Supplementary Note: Sequential changes to a nanobody against a DUF3047 domain-containing protein

The target is a DUF3047 domain-containing protein from Bdellovibrionales.

Target sequence: MLQSETLMKNLSRLMFAAFIIPLQPTDWKILKYGSIPPNKVEFSEDHMKVSVNSSNNPIIFPLKEPVEYSGFEASFSVSGNPMPAVKEWDDDALVRIGFVAEGERTMNRALLWFSPSWIKELFHLAPKGSGIDKIYFFNLGRPNQTLGQKRIFPKTKDLVSEEIVALYKEGQKDYKISHSFQKPRKIAGLWLSMDGDVTKTKFDVIVKEIKLLEPMKAVEK

Starting nanobody sequence: QVQLQESGGGLVQAGGSLRLSCTYSGQTSSIYAMGWFRQAPGKERETVATIRFSNDNTQYADAVKGRFTISRDNAKDTVYLEMNSLKPEDTAVYYCASVNIPRGYYYYYNWGQGTQVTVSS

Predicted structure:
């Protein structure tokens, strides 16, 4: 008892501070990927429910302060029929948890009228005088995908990066992901994408908690 | 995946007219919008006119409103820029461009090589 109490006190002095992402409708922007049908997004007191029906859309949370984070934790459930009816889904993940990092990329004003609104919203996440580095997606993949596999999209000038950090398993409903950004990053916003449009799938994702972890620091006395 | 080819540039006297064409090919179902842009020497590239593929909505820079018309011919896979009442300040390299969204969250811009328009006084 004394050893475990002392250990718990020491752990609390070394624990990361965390920012728990609010799951309130006024904090999120629900957008469209052009002509792709959007998911249905519903907020309850303690969760966000995303209903996928051959659909996909950006679900965006802007962060207000440019603070560095070392990683994230996410808890969610998947129910329904997330496995595709067609065999040629290849690289489509079920759940994409995206983090938009600050950087030097800015929206070219000449492209403003040219671009769909979700691209404008992406660049609007950056504070004035700053820009975007990348969208880092951390994905729940389908069982035939490879854990740890990364993908970069050169046609986006490497704006988008993906990694498979968990795999869907039939019969498993609940998922908890904990993952590192590999180095501290200033996160301008979250970017969720529950993907069923190419695979023609119908499923529900209940987002229970997402939190950003600050770099571990010794607590000053 | 989408290829763009401009044509129709040249030398024209002030007050004259010119029509630019941009033929597009490849994965054309990914095209969200197309537009014409221009760049004069020593200046930044600027938007001239855009057209949204879903509904043919158009937008124009203030400097060209009432003089330029963007249009689309789906049968020929071509976007046009009809330029009337040309002024020396319209002199620039004109670029056709597309914004492409093949799927979901990733997108890219595609640019033609440009066509020179020179308006003499």
């Amino acid at each position: 008892m004394l050893q475990s109490e002392t250990l718990m006190k020491n752990l609390s002095r070394l624990m990361f501070a965390a920012f728990i992402i609010p799951l309130q409708p006024t904090d999120w922007k629900i957008l469209k990927y052009g002509s792709i049908p959007p998911n249905k997004v519903e907020f309850s007191e303690d969760h966000m429910k995303v209903s996928v029906n051959s659909s996909n859309n950006p679900i965006i949370f802007p962060l207000k302060e440019p603070v560095e984070y070392s990683g994230f934790e996410a808890s969610f459930s998947v129910s329904g029929n997330p496995m595709p009816a067609v065999k040629e889904w290849d690289d489509d993940a079920l759940v994409r948890i995206g983090f938009v990092a600050e950087g030097e990329r800015t929206m070219n004003r000449a492209l403003l009228w040219f671009s769909p609104s979700w691209i404008k919203e992406l660049f609007h996440l950056a504070p004035k005088g700053s820009g975007i580095d990348k969208i880092y997606f951390f994905n729940l993949g389908r069982p035939n995908q490879t854990l740890g596999q990364k993908r970069i999209f050169p046609k986006t000038k490497d704006l988008v990066s993906e990694e498979i950090v968990a795999l869907y398993k039939e019969g498993q409903k609940d998922y908890k992901i904990s993952h590192s950004f590999q180095k501290p990053r200033k996160i301008a916003g979250l970017w969720l994408s529950m993907d069923g449009d190419v695979t023609k799938t119908k499923f529900d994702v209940i987002v229970k908690e997402i939190k950003l972890l600050e770099p571990m620091k010794a607590v000053e006395k | 995946q989408v290829q763009l080819q401009e044509s129709g540039g040249g030398l024209v006297q002030a007050g004259g007219s010119l029509r630019l064409s941009c033929t597009y090919s490849g994965q054309t179902s990914s095209i969200y919008a197309m537009g014409w842009f221009r760049q004069a020497p020593g200046k930044e590239r600027e938007t001239v006119a855009t057209i949204r593929f879903s509904n043919d909505n158009t937008q124009y820079a203030d400097a060209v409103k009432g003089r330029f018309t963007i249009s689309r011919d789906n049968a020929k896979d071509t976007v046009y820029l009809e330029m009337n009442s040309l002024k020396p300040e319209d002199t620039a390299v004109y670029y056709c461009a597309s914004v492409n969204i093949p799927r979901g969250y990733y997108y890219y811009y595609n640019w033609g090589q440009g066509t020179q328009v020179t308006v003499s006084s």

All structures and binding effects described here are computed predictions; none has been measured in the laboratory.

1. Trial 1 combines Y32R in CDR1 with Y106V in CDR3, and the parent sequence is the starting nanobody. In the parent sequence, Tyr32 packs against the target's Pro116, and Tyr106 lies against the target's Phe153 and Thr156. The pair ranks far worse, so neither change is kept. In the model, Arg32 leaves Pro116 for the target's Gly34, and Val106 keeps Phe153 but loses Thr156. A likely reason is that valine, being smaller than tyrosine, covers less of the target, although the effect of Y32R cannot be separated from it.

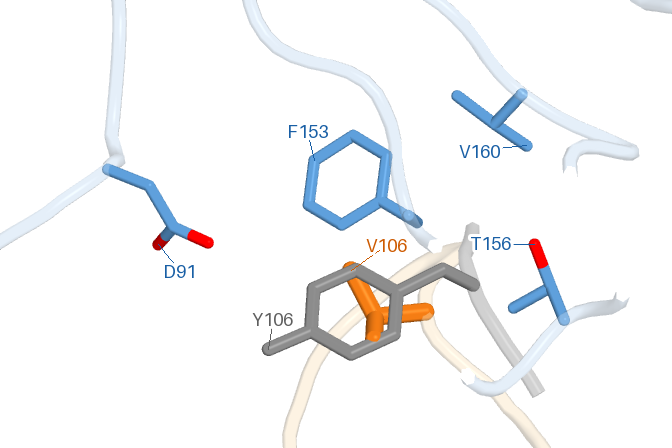
Close-up of Y106V, with the old side chain in gray, the new one in orange, and target residues including Phe153 and Thr156 in blue. Dashes in these pictures mark polar contacts in a single prediction; only those that persist from model to model count as bonds in the text.

2. Trial 2 makes three changes: N57K in CDR2, and V99L and Y107F in CDR3. Asn57 has no steady contact with the target. Val99 packs on the target's Phe114, while Tyr107 packs on its Trp118, Ile119 and Leu159. Together the changes are predicted to improve binding, and all three enter the parent sequence. Lys57 still has no steady contact. Leu99 reaches Ser115, Pro116 and Ile119 as well as Phe114, and Phe107 exchanges Leu159 for Phe123. The larger nonpolar side chain at position 99 may help by covering more of this greasy surface, but the trial does not show which change matters most.

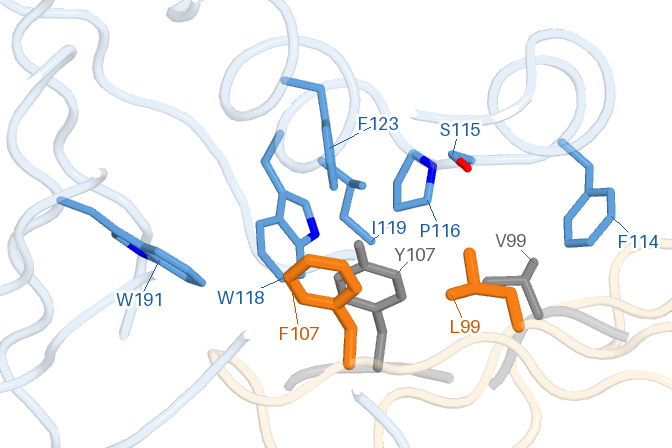
Close-up of Y107F and V99L, with target residues including Phe114, Trp118, Ile119 and Phe123.

3. Trial 3 tests I101L and Y109R, both in CDR3. Ile101 packs on the target's Trp118. Tyr109 packs on Met107, Leu111 and Phe114 of the target and hydrogen-bonds to its Ser115. The calculation strongly disfavors the pair, and the parent sequence is unchanged. Leu101 makes only marginal contact with Pro116, Trp118 and Ile119, while Arg109 retains Leu111 alone among the earlier partners. Placing a positive charge in a largely nonpolar pocket probably carries a cost, though I101L may contribute.

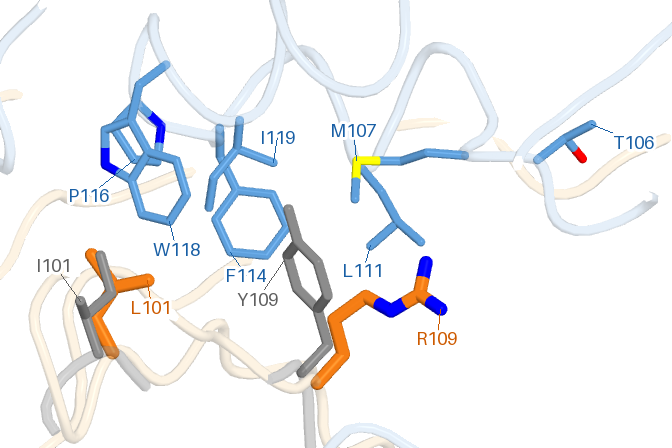
Close-up of Y109R and I101L, with target residues including Met107, Leu111, Phe114 and Trp118.

4. Trial 4 joins A33Y in CDR1 to R103E and Y105R in CDR3. Ala33 packs on the target's Phe114. Arg103 forms a salt bridge with the target's Asp92, although it also sits near the like-charged Arg96 and Arg151. Tyr105 packs among the target's Tyr33, Arg96, Phe137, Phe153 and Trp191 and hydrogen-bonds to Glu162. The combination ranks worse, and none of it is carried forward. Tyr33 of the binder adds contact with Ser115. Glu103 gives up the salt bridge and rests on Val198, whereas Arg105 gains one with Asp92 but keeps only Tyr33 and Arg96 of its packing partners. The loss of aromatic packing at position 105 is a plausible cause, but not an isolated one.

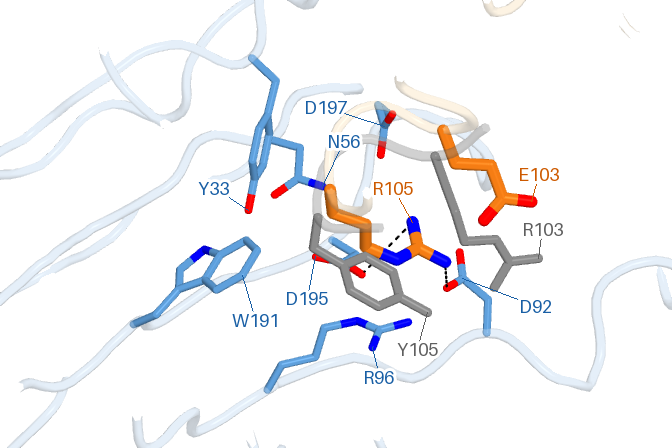
Close-up of Y105R and R103E, with target residues including Tyr33, Asp92, Arg96 and Trp191.

5. Trial 5 pairs Q59D in CDR2 with F107M in CDR3. Gln59 packs on the target's Trp113, and Phe107 on its Trp118, Ile119 and Phe123. This pair is predicted to impair binding, so the parent sequence stands. Asp59 remains against Trp113, while Met107 holds Trp118 and Ile119 but loses Phe123. Losing the aromatic ring at position 107 may explain part of the decline; an added negative charge at position 59 could also matter.

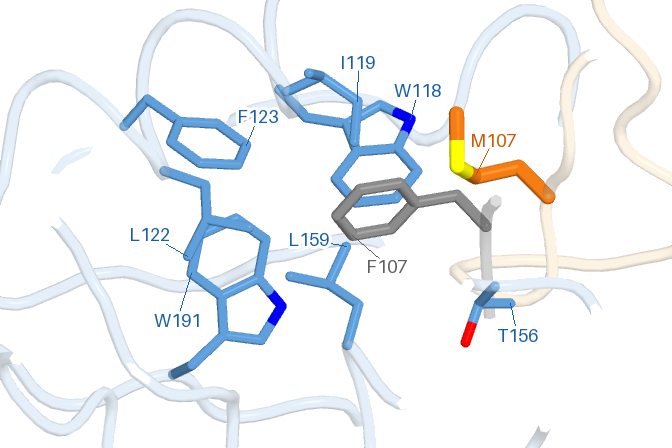
Close-up of F107M, with target residues including Trp118, Ile119 and Phe123.

6. Trial 6 introduces L99V and G104P in CDR3. Leu99 packs on Phe114, Ser115, Pro116 and Ile119 of the target; Gly104 only grazes Tyr33, Ile36 and Trp118. The calculation treats the pair as neutral, and the parent sequence is retained. Val99 keeps Phe114 alone, Pro104 packs on the target's Tyr33, and the hydrogen bond from the binder's Tyr105 to Glu162 disappears. The contacts do not explain why so many losses leave the ranking about level.

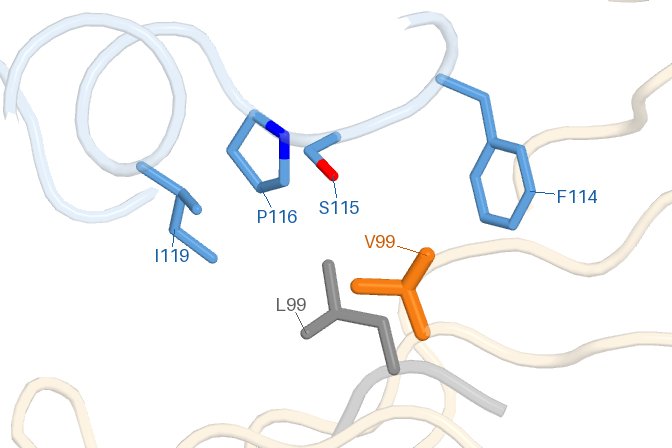
Close-up of L99V, with the target's Phe114, Ser115, Pro116 and Ile119.

7. Trial 7 changes A33F in CDR1 together with Y106W and F107I in CDR3. Ala33 packs on the target's Phe114, Tyr106 on its Phe153 and Thr156, and Phe107 on its Trp118, Ile119 and Phe123. The three changes are predicted to be strongly deleterious, and the parent sequence remains as it was. The model does not place any of the new side chains reliably, so their contacts cannot be read. Extra bulk at positions 33 and 106 or the lost ring at position 107 might be responsible, but the trial cannot distinguish them.

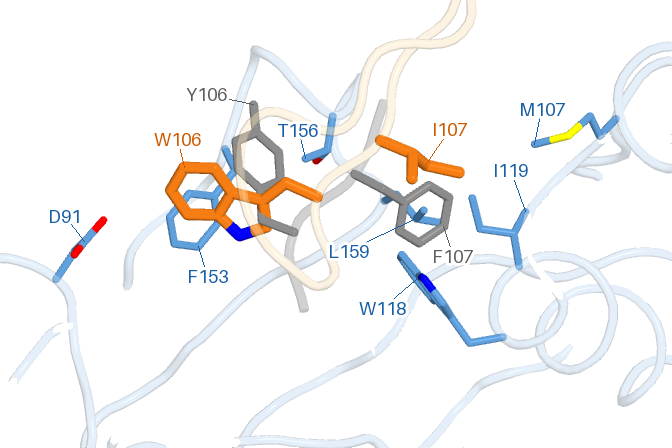
Close-up of F107I and Y106W, with target residues including Trp118, Ile119, Phe153 and Thr156.

8. Trial 8 comprises F53W in CDR2 and N100S in CDR3. Neither Phe53 nor Asn100 has a steady contact with the target. The complex is predicted to be stabilized, and both changes join the parent sequence. Trp53 and Ser100 likewise make no steady contact. Elsewhere, the binder's Ala97 now packs on Phe114, while Thr50 loses Trp113 and Leu99 loses Pro116. These small shifts do not account for the better ranking.

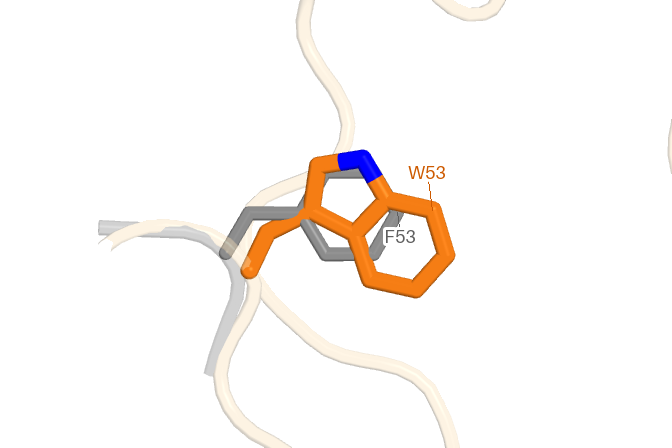
Close-up of F53W, where no target residue is close enough to be drawn.

9. Trial 9 places G104S and Y109F in CDR3. Gly104 lies at the margin of the target's Tyr33, Ile36 and Trp118. Tyr109 packs on Met107, Leu111 and Phe114 and hydrogen-bonds to Ser115. The ranking is about the same, so the parent sequence carries on without them. Ser104 packs on the target's Tyr33 and hydrogen-bonds to its Asn56. Phe109 keeps all three packing partners but, lacking the hydroxyl, loses the bond to Ser115. The aromatic ring may therefore matter more than the hydroxyl at position 109, unless G104S masks a cost.

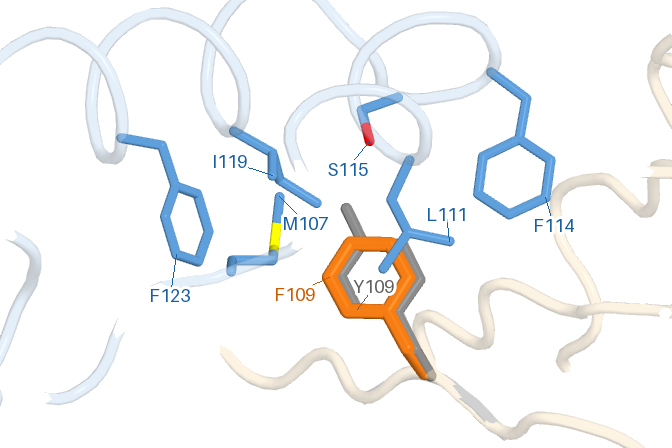
Close-up of Y109F, with target residues including Met107, Leu111, Phe114 and Ser115.

10. Trial 10 alters two CDR1 positions, with Y32I and M34K. Tyr32 packs on the target's Pro116, and Met34 is only at the edge of contact with Phe114. The pair ranks far worse and is not adopted. Ile32 still packs on Pro116, and Lys34 stays just as marginal to Phe114, but the binder's Phe37 loses Leu111 and its Ala97 loses Phe114. A positive charge replacing a nonpolar side chain at position 34 is a reasonable suspect, though Y32I cannot be excluded.

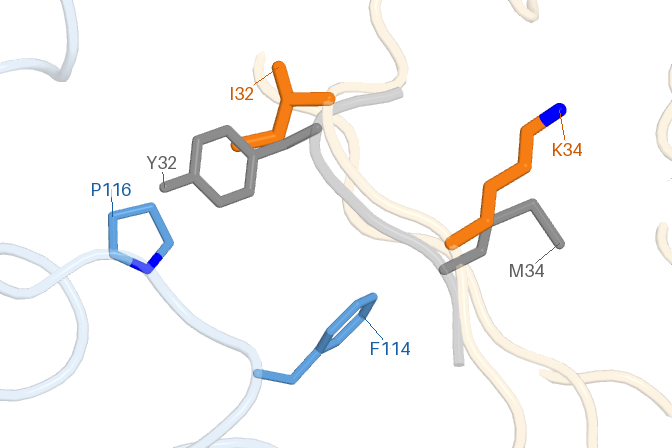
Close-up of Y32I and M34K, with the target's Phe114 and Pro116.

11. Trial 11 brings together Y32F in CDR1 and G104V and Y109L in CDR3. Tyr32 packs on the target's Pro116, Gly104 barely meets Tyr33, Ile36 and Trp118, and Tyr109 packs on Met107, Leu111 and Phe114 with a hydrogen bond to Ser115. As a set they are predicted to destabilize the complex severely; the parent sequence does not change. Phe32 preserves the Pro116 contact and Val104 packs on the target's Tyr33. Leu109, however, loses both Phe114 and Ser115. The missing aromatic ring at position 109 is a likely contributor, with the other two changes unresolved.

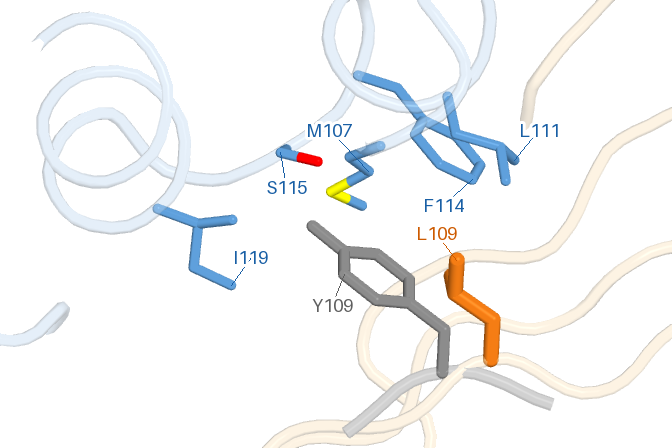
Close-up of Y109L, with target residues including Met107, Leu111, Phe114 and Ser115.

12. Trial 12 consists of M34W in CDR1 and A97W and G104L in CDR3. Met34 lies at the fringe of the target's Phe114, Ala97 packs on that same residue, and Gly104 sits loosely near Tyr33, Ile36 and Trp118. The calculation heavily disfavors this set, and all three changes are dropped. Trp34 has no steady contact, Trp97 packs on Leu111 and Phe114, and Leu104 packs on Tyr33 and Ile36. Meanwhile the binder's Ala33 loses Phe114 and its Phe37 loses Ala110. The added bulk may disturb neighboring contacts, but no single change can be blamed.

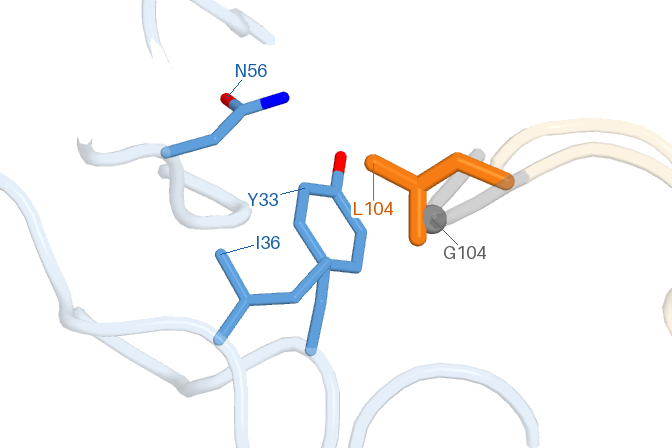
Close-up of G104L, with the target's Tyr33, Ile36 and Asn56.

13. Trial 13 unites Y32R in CDR1 with G104S and Y105R in CDR3. Tyr32 packs on the target's Pro116, and Gly104 is marginal to Tyr33, Ile36 and Trp118. Tyr105 packs on Arg96, Phe137, Phe153 and Trp191 and hydrogen-bonds to Arg96 and Arg151. The result ranks far worse, leaving the parent sequence intact. Arg32 has no steady contact, and Ser104 packs on Tyr33 and bonds to Asn56. Arg105 forms salt bridges with the target's Glu162 and Asp195, yet lies near the like-charged Arg96 and Arg151. That repulsion, with the loss of aromatic packing, may outweigh the new salt bridges, while Y32R may add its own cost.

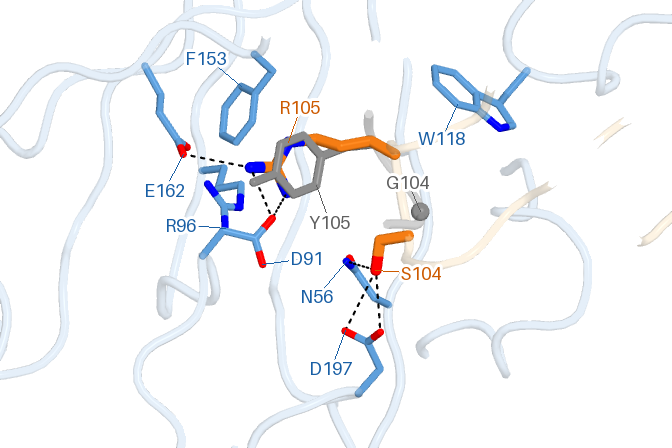
Close-up of Y105R and G104S, with target residues including Asn56, Arg96, Trp118 and Glu162.

14. Trial 14 applies R52K in CDR2 with P102Y and Y106L in CDR3. Arg52 and Pro102 have no steady contact with the target, whereas Tyr106 packs on its Phe153, Lys155 and Thr156. The three together are predicted to be beneficial, and the parent sequence takes them all. Lys52 remains without steady contact, Tyr102 packs on Lys155, and Leu106 keeps Phe153 and Thr156 while trading Lys155 for Val160. Leucine's nonpolar character plausibly suits Phe153 and Val160, but the separate contributions are unknown.

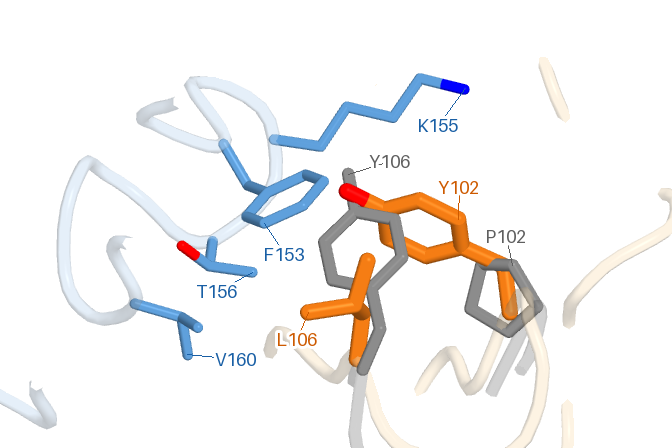
Close-up of Y106L and P102Y, with the target's Phe153, Lys155, Thr156 and Val160.

15. Trial 15 tries S98G, L106A and F107L, all in CDR3. Ser98 barely reaches the target's Phe114. Leu106 packs on Phe153, Thr156 and Val160, and Phe107 on Trp118, Ile119, Leu122, Phe123 and Leu159. The combination is predicted to impair binding greatly, so the parent sequence is kept. Gly98 is as marginal as Ser98, Ala106 retains only Phe153, and Leu107 only Trp118 and Ile119. Smaller side chains at 106 and a lost ring at 107 leave less nonpolar contact, a likely reason for the decline.

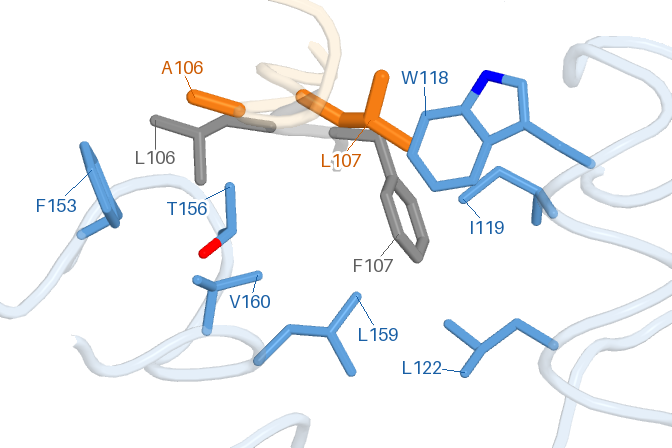
Close-up of F107L and L106A, with target residues including Trp118, Ile119, Phe153 and Val160.

The best-ranked design is the parent sequence after trial 14, carrying R52K, F53W, N57K, V99L, N100S, P102Y, Y106L and Y107F. It is predicted to bind far better than the starting nanobody.

Final nanobody sequence: QVQLQESGGGLVQAGGSLRLSCTYSGQTSSIYAMGWFRQAPGKERETVATIKWSNDKTQYADAVKGRFTISRDNAKDTVYLEMNSLKPEDTAVYYCASLSIYRGYLFYYNWGQGTQVTVSS

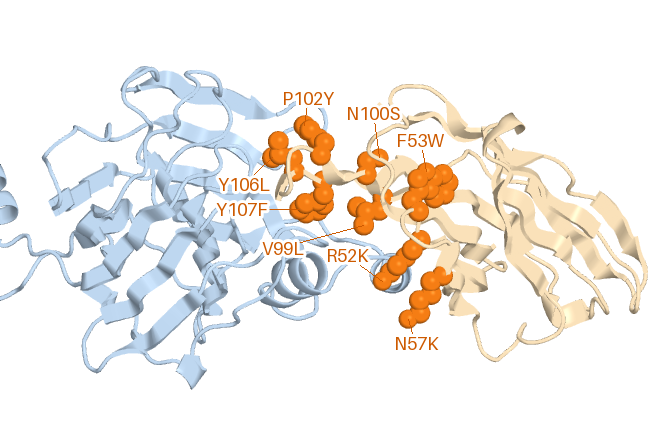
The whole final complex, with the target in pale blue, the binder in pale orange, and the side chains that differ from the start as orange spheres.

The predictions favor a binder that meets this target with a mostly nonpolar, aromatic CDR3. Position 107 calls for phenylalanine against Trp118, Ile119 and Phe123: methionine, isoleucine and leucine all appear in lower-ranked combinations. Position 109 needs an aromatic ring near Met107, Leu111 and Phe114; phenylalanine seems tolerated in place of tyrosine, whereas leucine and arginine accompany large losses. Tyrosine suits position 105, where arginine is disfavored in both combinations that contain it, despite new salt bridges. Leucine at position 106 fits beside Phe153 and Val160, while valine, alanine and tryptophan occur only in strongly disfavored sets. At position 99, leucine makes broader contact than valine, but its advantage is uncertain.

Around this core, the calculations give reason to keep Tyr32 near Pro116, small Ala33 and Ala97 near Phe114, and Arg103 close to the acidic Asp91 and Asp92, although no trial isolates these positions. Gly104 appears to accept serine or proline, while valine and leucine there come only in poorly ranked combinations. What to avoid is mainly charge placed in the nonpolar surface and the loss of aromatic rings at positions 107 and 109. The gains linked to positions 52, 53, 57 and 100 remain unexplained by direct contacts, so they offer no firm rule about side-chain chemistry.